# Point mutations in a nanobody modelled against a ribosomal protein domain

The target was a ribosomal protein eL8/eL30/eS12/Gadd45 domain-containing protein from Lactobacillales, with the sequence: MLIINKHERNCLAMPSNAIKVLQLLGLARRAGALITGEEMVLKAIRNQKARLVLIASDTGKSTFKKITDKASYYNVAVIADYDRATLSDATGMARSIYAIDNAGFAKKIKEVNNTEKGE

The starting binder was a nanobody (VHH) of 122 residues: QVQLQESGGGLVQPGGSLRLSCAASGFTFSDFIMSWVRQAPGEGREWVSAILWGDGFTYYADSVKGRFTIARDNVKNTLYLLMDSLKSDDTAVYYCARESYDIDTSYGPFIWGQGTQVTVSS

Co-folded model of the target and the binder:
Amino acid sequence: MLIINKHERNCLAMPSNAIKVLQLLGLARRAGALITGEEMVLKAIRNQKARLVLIASDTGKSTFKKITDKASYYNVAVIADYDRATLSDATGMARSIYAIDNAGFAKKIKEVNNTEKGE
Amino acid sequence: QVQLQESGGGLVQPGGSLRLSCAASGFTFSDFIMSWVRQAPGEGREWVSAILWGDGFTYYADSVKGRFTIARDNVKNTLYLLMDSLKSDDTAVYYCARESYDIDTSYGPFIWGQGTQVTVSS
């Protein structure tokens, strides 16, 4: 069960940049900027509509490689820091693979995520 | 208890202006992304605009860009939507919404208020 550290996360419920990324994902869905599912995300990458890909950290190895190789070929950034449960909670969808098709949302999510990764 | 109370709606002619307000209570307002969503008669809800936390970056649906301005006052815990150049297509109930991520219980929806009616009619 991936919620073993639930008390730590809840006790530190200050808005971390991880929480900010997750809020931005929820907003992106409501704004109609979120593409979900393996086939649709691959299509969005090939058609140059994907501005950012998010893939669950616990995605199976072959699928993970397929998505990340495609994103790399088309120069699309990938965030893989969150598991399926966390991404599903944030987006309200039971999916492991997402793309953002809006440049403004993608840019902000990348900025917020990068600020927290080194710290 | 989280509460969002919208006000400022009304009847206005095309080309007119309105300012919507949303009084927020029961949470640390400055910590959350805040949004306006709207629902026209017989339609689903349409996201209109959002304003981020402390840095105040703003996002708009294409249908309202250049005409609407979202703003927040973190001292008064109030969200605003300044609407200019109103069109009949803007007729809807406008809802204030708190964007949220609920990590403790279950995936939950964002929280929204009761709405305020905007009618654009000649």

The site was largely helical. Target residues L24, L27 and F105 offered a hydrophobic surface, accompanied by the polar Q23 and the basic K20, R30 and K108. The nanobody met this surface with CDR1, CDR2 and framework residue W47, while its CDR3 reached target R30, L22, D89 and A90. Residues are numbered sequentially along each chain, without an antibody numbering scheme.

All structures and binding outcomes described here were computed rather than measured. Each mutant was made from, and compared with, the working design, meaning the best design up to that point.

## F110->I

Binder F110, in CDR3, lay against target R30. The F110->I variant was predicted to bind less strongly and was set aside. Isoleucine found no steady contact, the pose shifted, and the salt bridge from binder D55 to target K108 disappeared. An aromatic face may have suited the arginine better than a short, branched side chain.

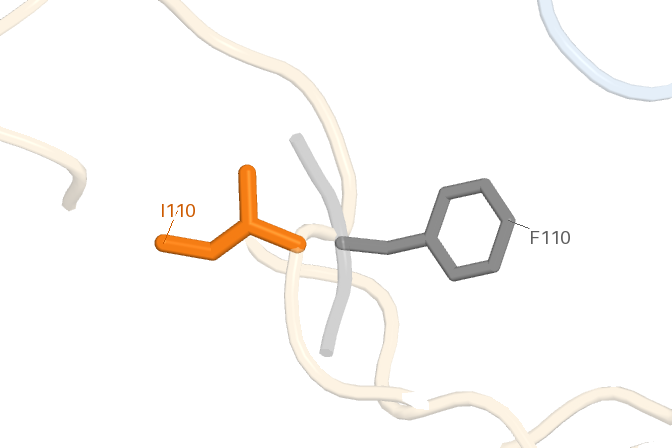
F110->I with the old binder laid onto the new pose, the old side chain gray and the new one orange; target residues, blue in close-ups, are here too distant to be drawn. The close-ups each come from a single predicted structure, whose polar contacts are dashed; the text goes by what most predictions agree on, which may be fewer bonds.

## Y101->L

Binder Y101, also in CDR3, rested on target L22 and A90. Carrying Y101->L, the nanobody was predicted to be a weaker binder than the working design. Leucine kept both partners and added target Q23, but in the shifted pose binder E99 left target L27. The contacts did not clearly explain the decline, although the shape of the ring may have mattered.

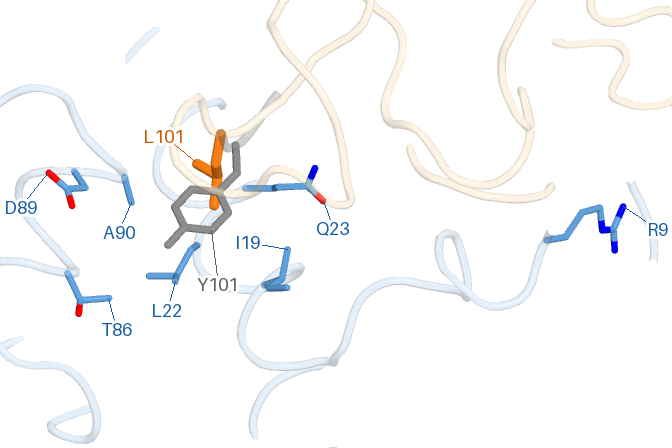
Y101->L among target residues including L22, Q23, D89 and A90.

## E99->R

Binder E99, in CDR3, touched target L27 and formed a salt bridge with target R30. Against the working design, E99->R lost on predicted binding. Arginine instead hydrogen-bonded to the backbone of target D89 and A90, and binder Y101 came away from target L22 and A90. A long, positive side chain may have turned away from target R30 and disturbed the loop's packing.

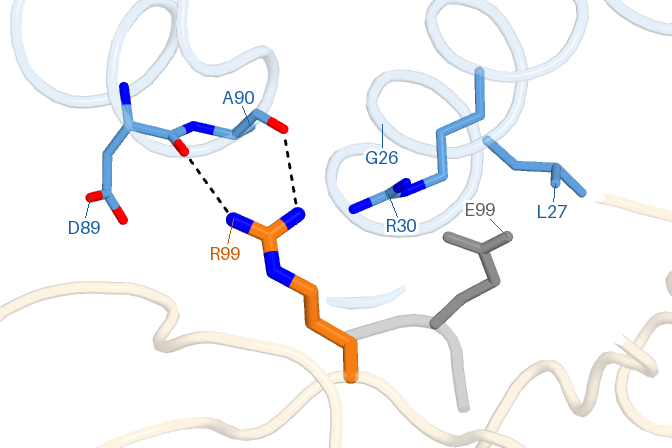
E99->R with target G26, L27, R30, D89 and A90.

## I33->H

Binder I33, in CDR1, sat against target Q23, L24 and L27. When I33->H was made, predicted binding fell sharply. No reliable pose emerged, so new contacts could not be assigned. A polar ring was plausibly a poor match for the two target leucines.

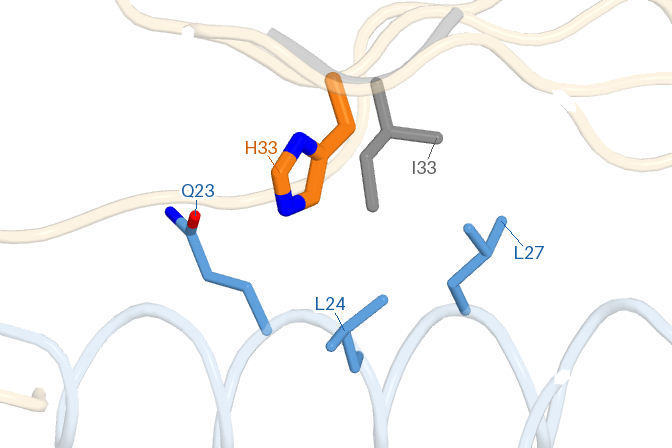
I33->H with target Q23, L24 and L27.

## I33->F

The next mutation put a hydrophobic ring where binder I33 had met target Q23, L24 and L27. The I33->F variant was predicted to bind far less strongly. It too could not be placed with confidence. Hydrophobicity alone therefore seemed insufficient, and the ring may have been too bulky for the space.

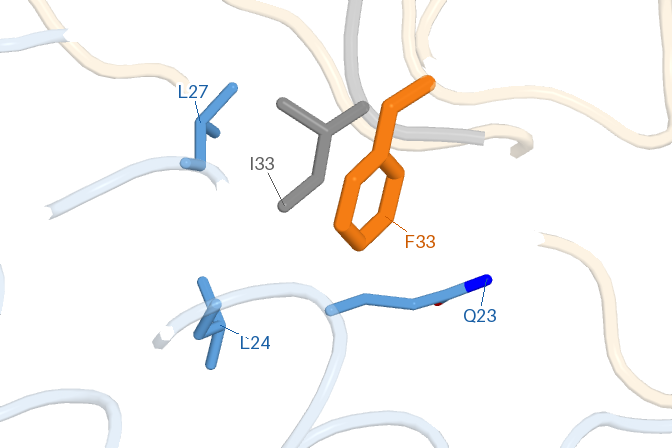
I33->F beside target Q23, L24 and L27.

## I33->V

Valine removed a single carbon from binder I33, where it touched target Q23, L24 and L27. With I33->V, the nanobody was expected to be a weaker binder than the working design. Valine only grazed target Q23 and L27, and binder F57 separated from target K108 as the pose moved. The full reach of isoleucine appeared to matter.

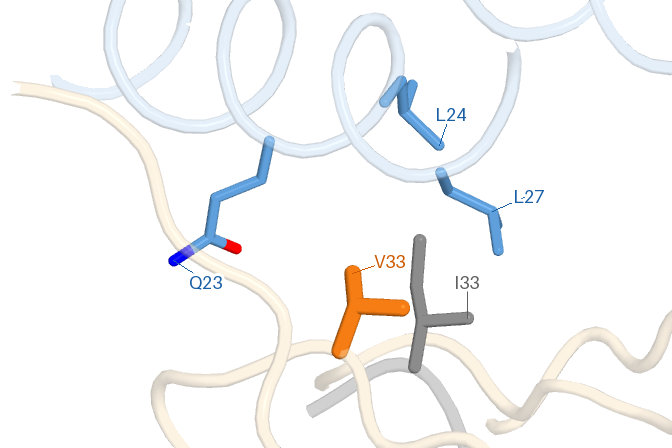
I33->V with target Q23, L24 and L27.

## L52->F

Binder L52, in CDR2, contacted target L24 and K108. Compared with the working design, L52->F lost on modelled binding. Phenylalanine retained those partners and reached target L27, while binder Y59 gained target A31. The added contacts left the loss unexplained, though the shift in pose may have reflected crowding.

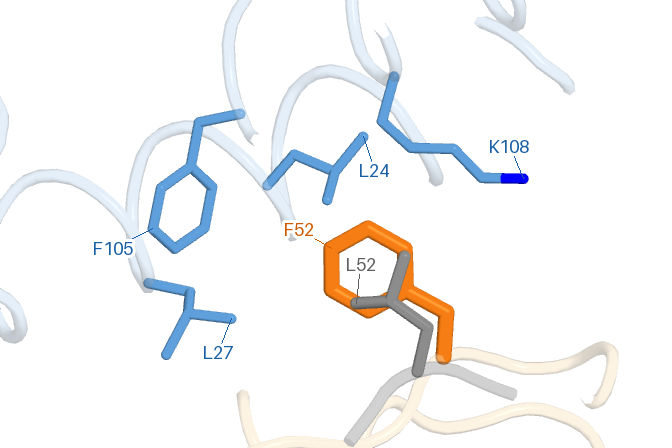
L52->F with target L24, L27, F105 and K108.

## W53->D

Binder W53, in CDR2, leaned on target K20 and L24 and hydrogen-bonded to target Q23. On making W53->D, computed binding went down. Aspartate held no steady contact, even with the oppositely charged target K20, and binder I33 lost target L27. A small acid apparently could not replace the broad surface of the indole.

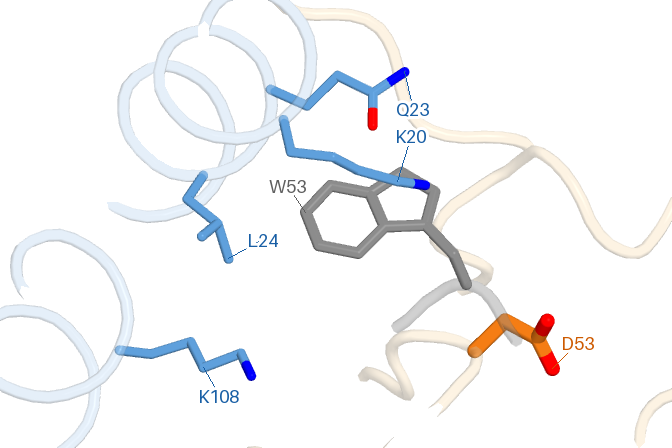
W53->D with target K20, Q23, L24 and K108.

## W53->L

Leucine next replaced the indole through which binder W53 met target K20, Q23 and L24. The W53->L variant was predicted to bind less strongly. Although hydrophobic, leucine made no lasting contact, and binder I33 again left target L27. Leucine was probably too short to cover the same patch.

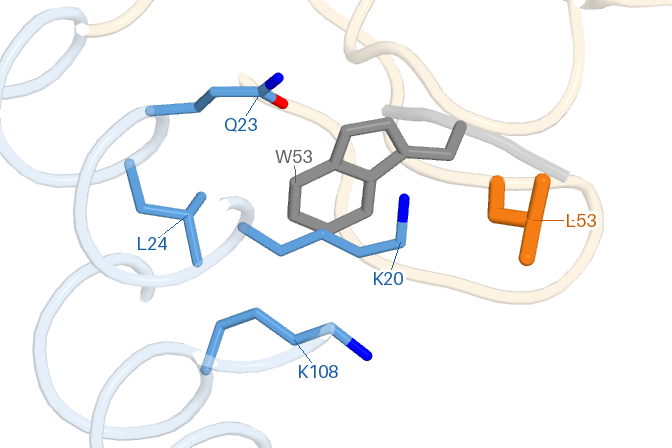
W53->L beside target K20, Q23, L24 and K108.

## Y59->W

Binder Y59, in CDR2, lay over target G104 and F105. Carrying Y59->W, the nanobody was predicted to bind about as well as the working design, which was retained. Tryptophan touched target A31 and F105, while binder F57 took up target G104 and binder W47 released target A31. This exchange of partners may have left little net change.

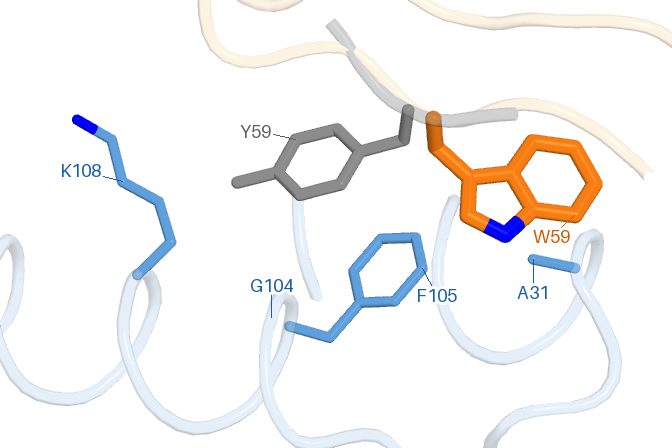
Y59->W with target A31, G104, F105 and K108.

## I33->S

Serine introduced a small, polar side chain where binder I33 had touched target Q23, L24 and L27. Against the working design, I33->S lost heavily on predicted binding. No dependable pose was obtained. Together with the earlier substitutions, this suggested a need for both aliphatic character and a closely matched size.

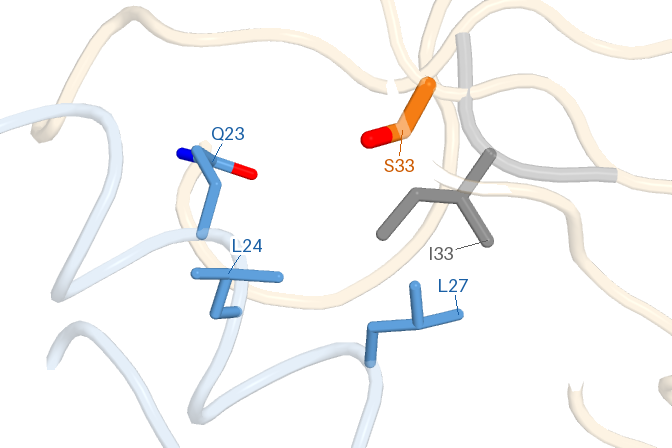
I33->S with target Q23, L24 and L27.

## W53->Y

Tyrosine offered a smaller aromatic ring in place of binder W53, the partner of target K20, Q23 and L24. When W53->Y was introduced, modelled binding decreased. Tyrosine preserved the contact with target K20 and the hydrogen bond to Q23, but missed L24. That hydrophobic contact was probably part of the advantage of tryptophan.

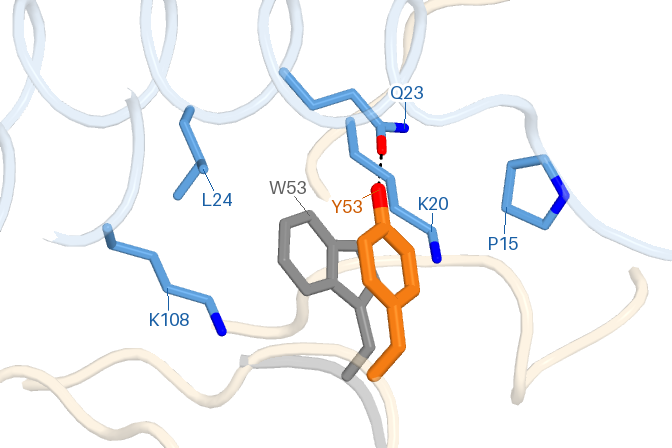
W53->Y with target P15, K20, Q23, L24 and K108.

## W53->N

This mutation substituted a short amide for binder W53 and its contacts with target K20, Q23 and L24. The W53->N variant was expected to bind less strongly. Asparagine hydrogen-bonded to target K20, but binder I33 lost target L27, and binder D102 approached the similarly charged target D89. Reduced packing, perhaps compounded by repulsion, seemed to outweigh the new bond.

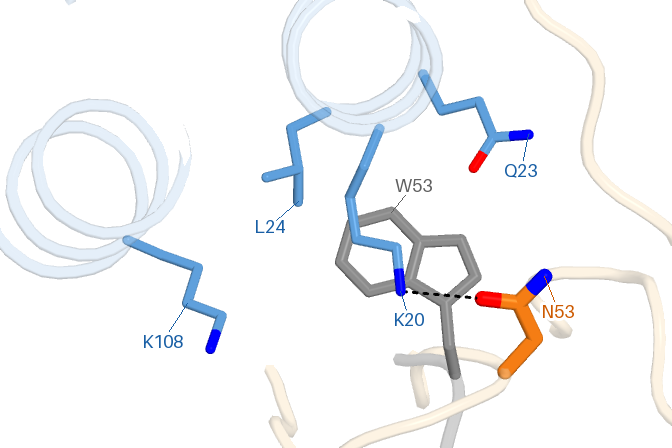
W53->N with target K20, Q23, L24 and K108.

## I103->T

Binder I103, in CDR3, only brushed target R9. With I103->T, predicted binding was much like that of the working design, and the mutation was not kept. Threonine had no steady partner. Binder Y107 also lost target D89, which suggested that neither contact contributed much.

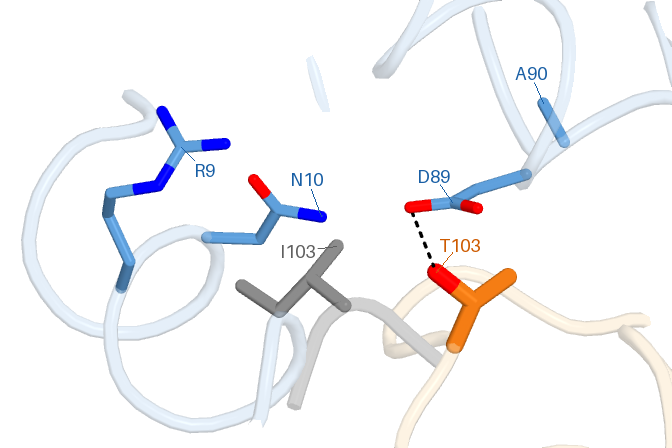
I103->T with target R9, N10, D89 and A90.

## D104->Y

Binder D104, in CDR3, had no persistent contact with the target. Against the working design, D104->Y roughly tied on computed binding and was not carried forward. The pose shifted, but tyrosine likewise found no partner. The position probably lay outside the effective interface.

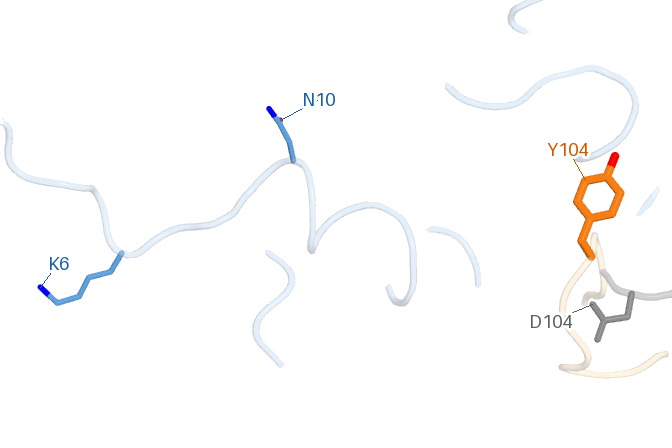
D104->Y with target K6 and N10.

## A50->F

Binder A50, in CDR2, presented its small side chain to target L27. When A50->F was made, predicted binding dropped. Phenylalanine reached target F105 as well as L27, but binder I33 lost target L24 and binder W47 lost target L27. The ring may have gained its contact by pushing other residues out of place.

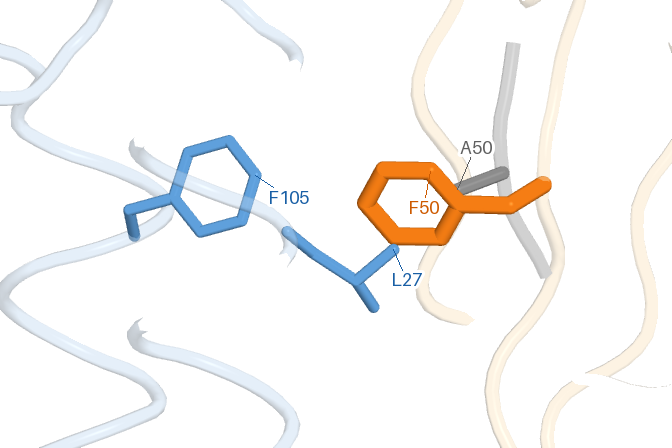
A50->F with target L27 and F105.

## F57->W

Binder F57, in CDR2, rested against target K108. The F57->W variant was predicted to bind more strongly and became the working design. Tryptophan kept target K108 and added F105, so the larger ring plausibly helped by spanning the lysine chain and the aromatic surface. Elsewhere, binder Y59 gained target A31, as it had in several less favorable mutants. Binder W47 gave up target L27 and A31, and binder E99 also left target L27.

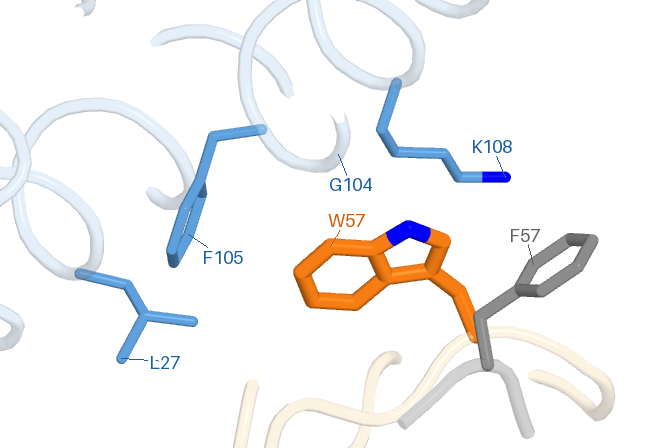
F57->W with target L27, G104, F105 and K108.

## E99->Q

In the working design, now containing W57, binder E99 touched target Q23 and G26 and formed a salt bridge with target R30. Carrying E99->Q, the nanobody was predicted to be a stronger binder, and the mutation was kept. Glutamine retained only target Q23, and the hydrogen bond from binder W53 to that residue disappeared. These contacts did not explain the gain. One possibility was that a neutral amide cost less to remove from water than a carboxylate, more than offsetting the lost salt bridge.

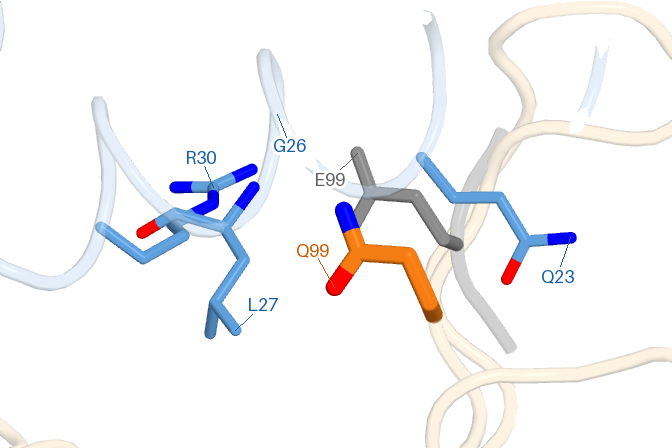
E99->Q with target Q23, G26, L27 and R30.

## F57->W with E99->Q

The best design overall combined F57->W and E99->Q: QVQLQESGGGLVQPGGSLRLSCAASGFTFSDFIMSWVRQAPGEGREWVSAILWGDGWTYYADSVKGRFTIARDNVKNTLYLLMDSLKSDDTAVYYCARQSYDIDTSYGPFIWGQGTQVTVSS

It was predicted to bind more strongly than the starting nanobody, although confidence in its modelled interface was only moderate. In that model, binder D31 and I33 made backbone hydrogen bonds with target Q23. Binder W53 also reached target V112, and binder I103 lay against target M14 and I19.

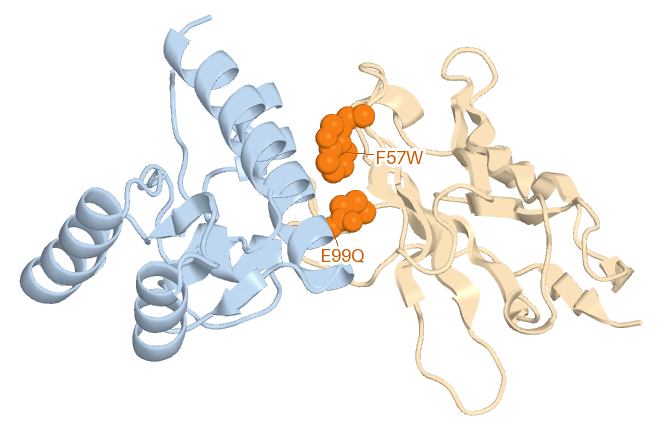
The whole final complex, with the target pale blue, the binder pale orange and the side chains changed by F57->W and E99->Q as orange spheres.

## What the predictions favored for this target

The predictions favored closely fitted hydrophobic side chains over target L24 and L27. Binder position 33 was the most sensitive of those tested and called for isoleucine: valine fell short, while histidine, phenylalanine and serine fared far worse. Binder A50 and L52 were each preferred to phenylalanine, even though the ring touched more of the target.

Aromatic side chains were favored around this core, particularly against the target's long basic residues. Tryptophan was the best residue tried at binder position 53, against target K20 and L24, and at position 57, against target F105 and K108. Binder F110, on target R30, and binder Y101, on target L22 and A90, both outperformed their aliphatic replacements. Binder position 59 accepted tyrosine or tryptophan, and the mutations at 103 and 104 made little difference.

At binder position 99, neutral glutamine was favored over glutamate in the presence of W57, whereas arginine was disfavored in the starting design. Overall, the predictions argued against a positive charge there, against bulky rings in the core, and against smaller side chains at binder positions 33, 53, 101 and 110.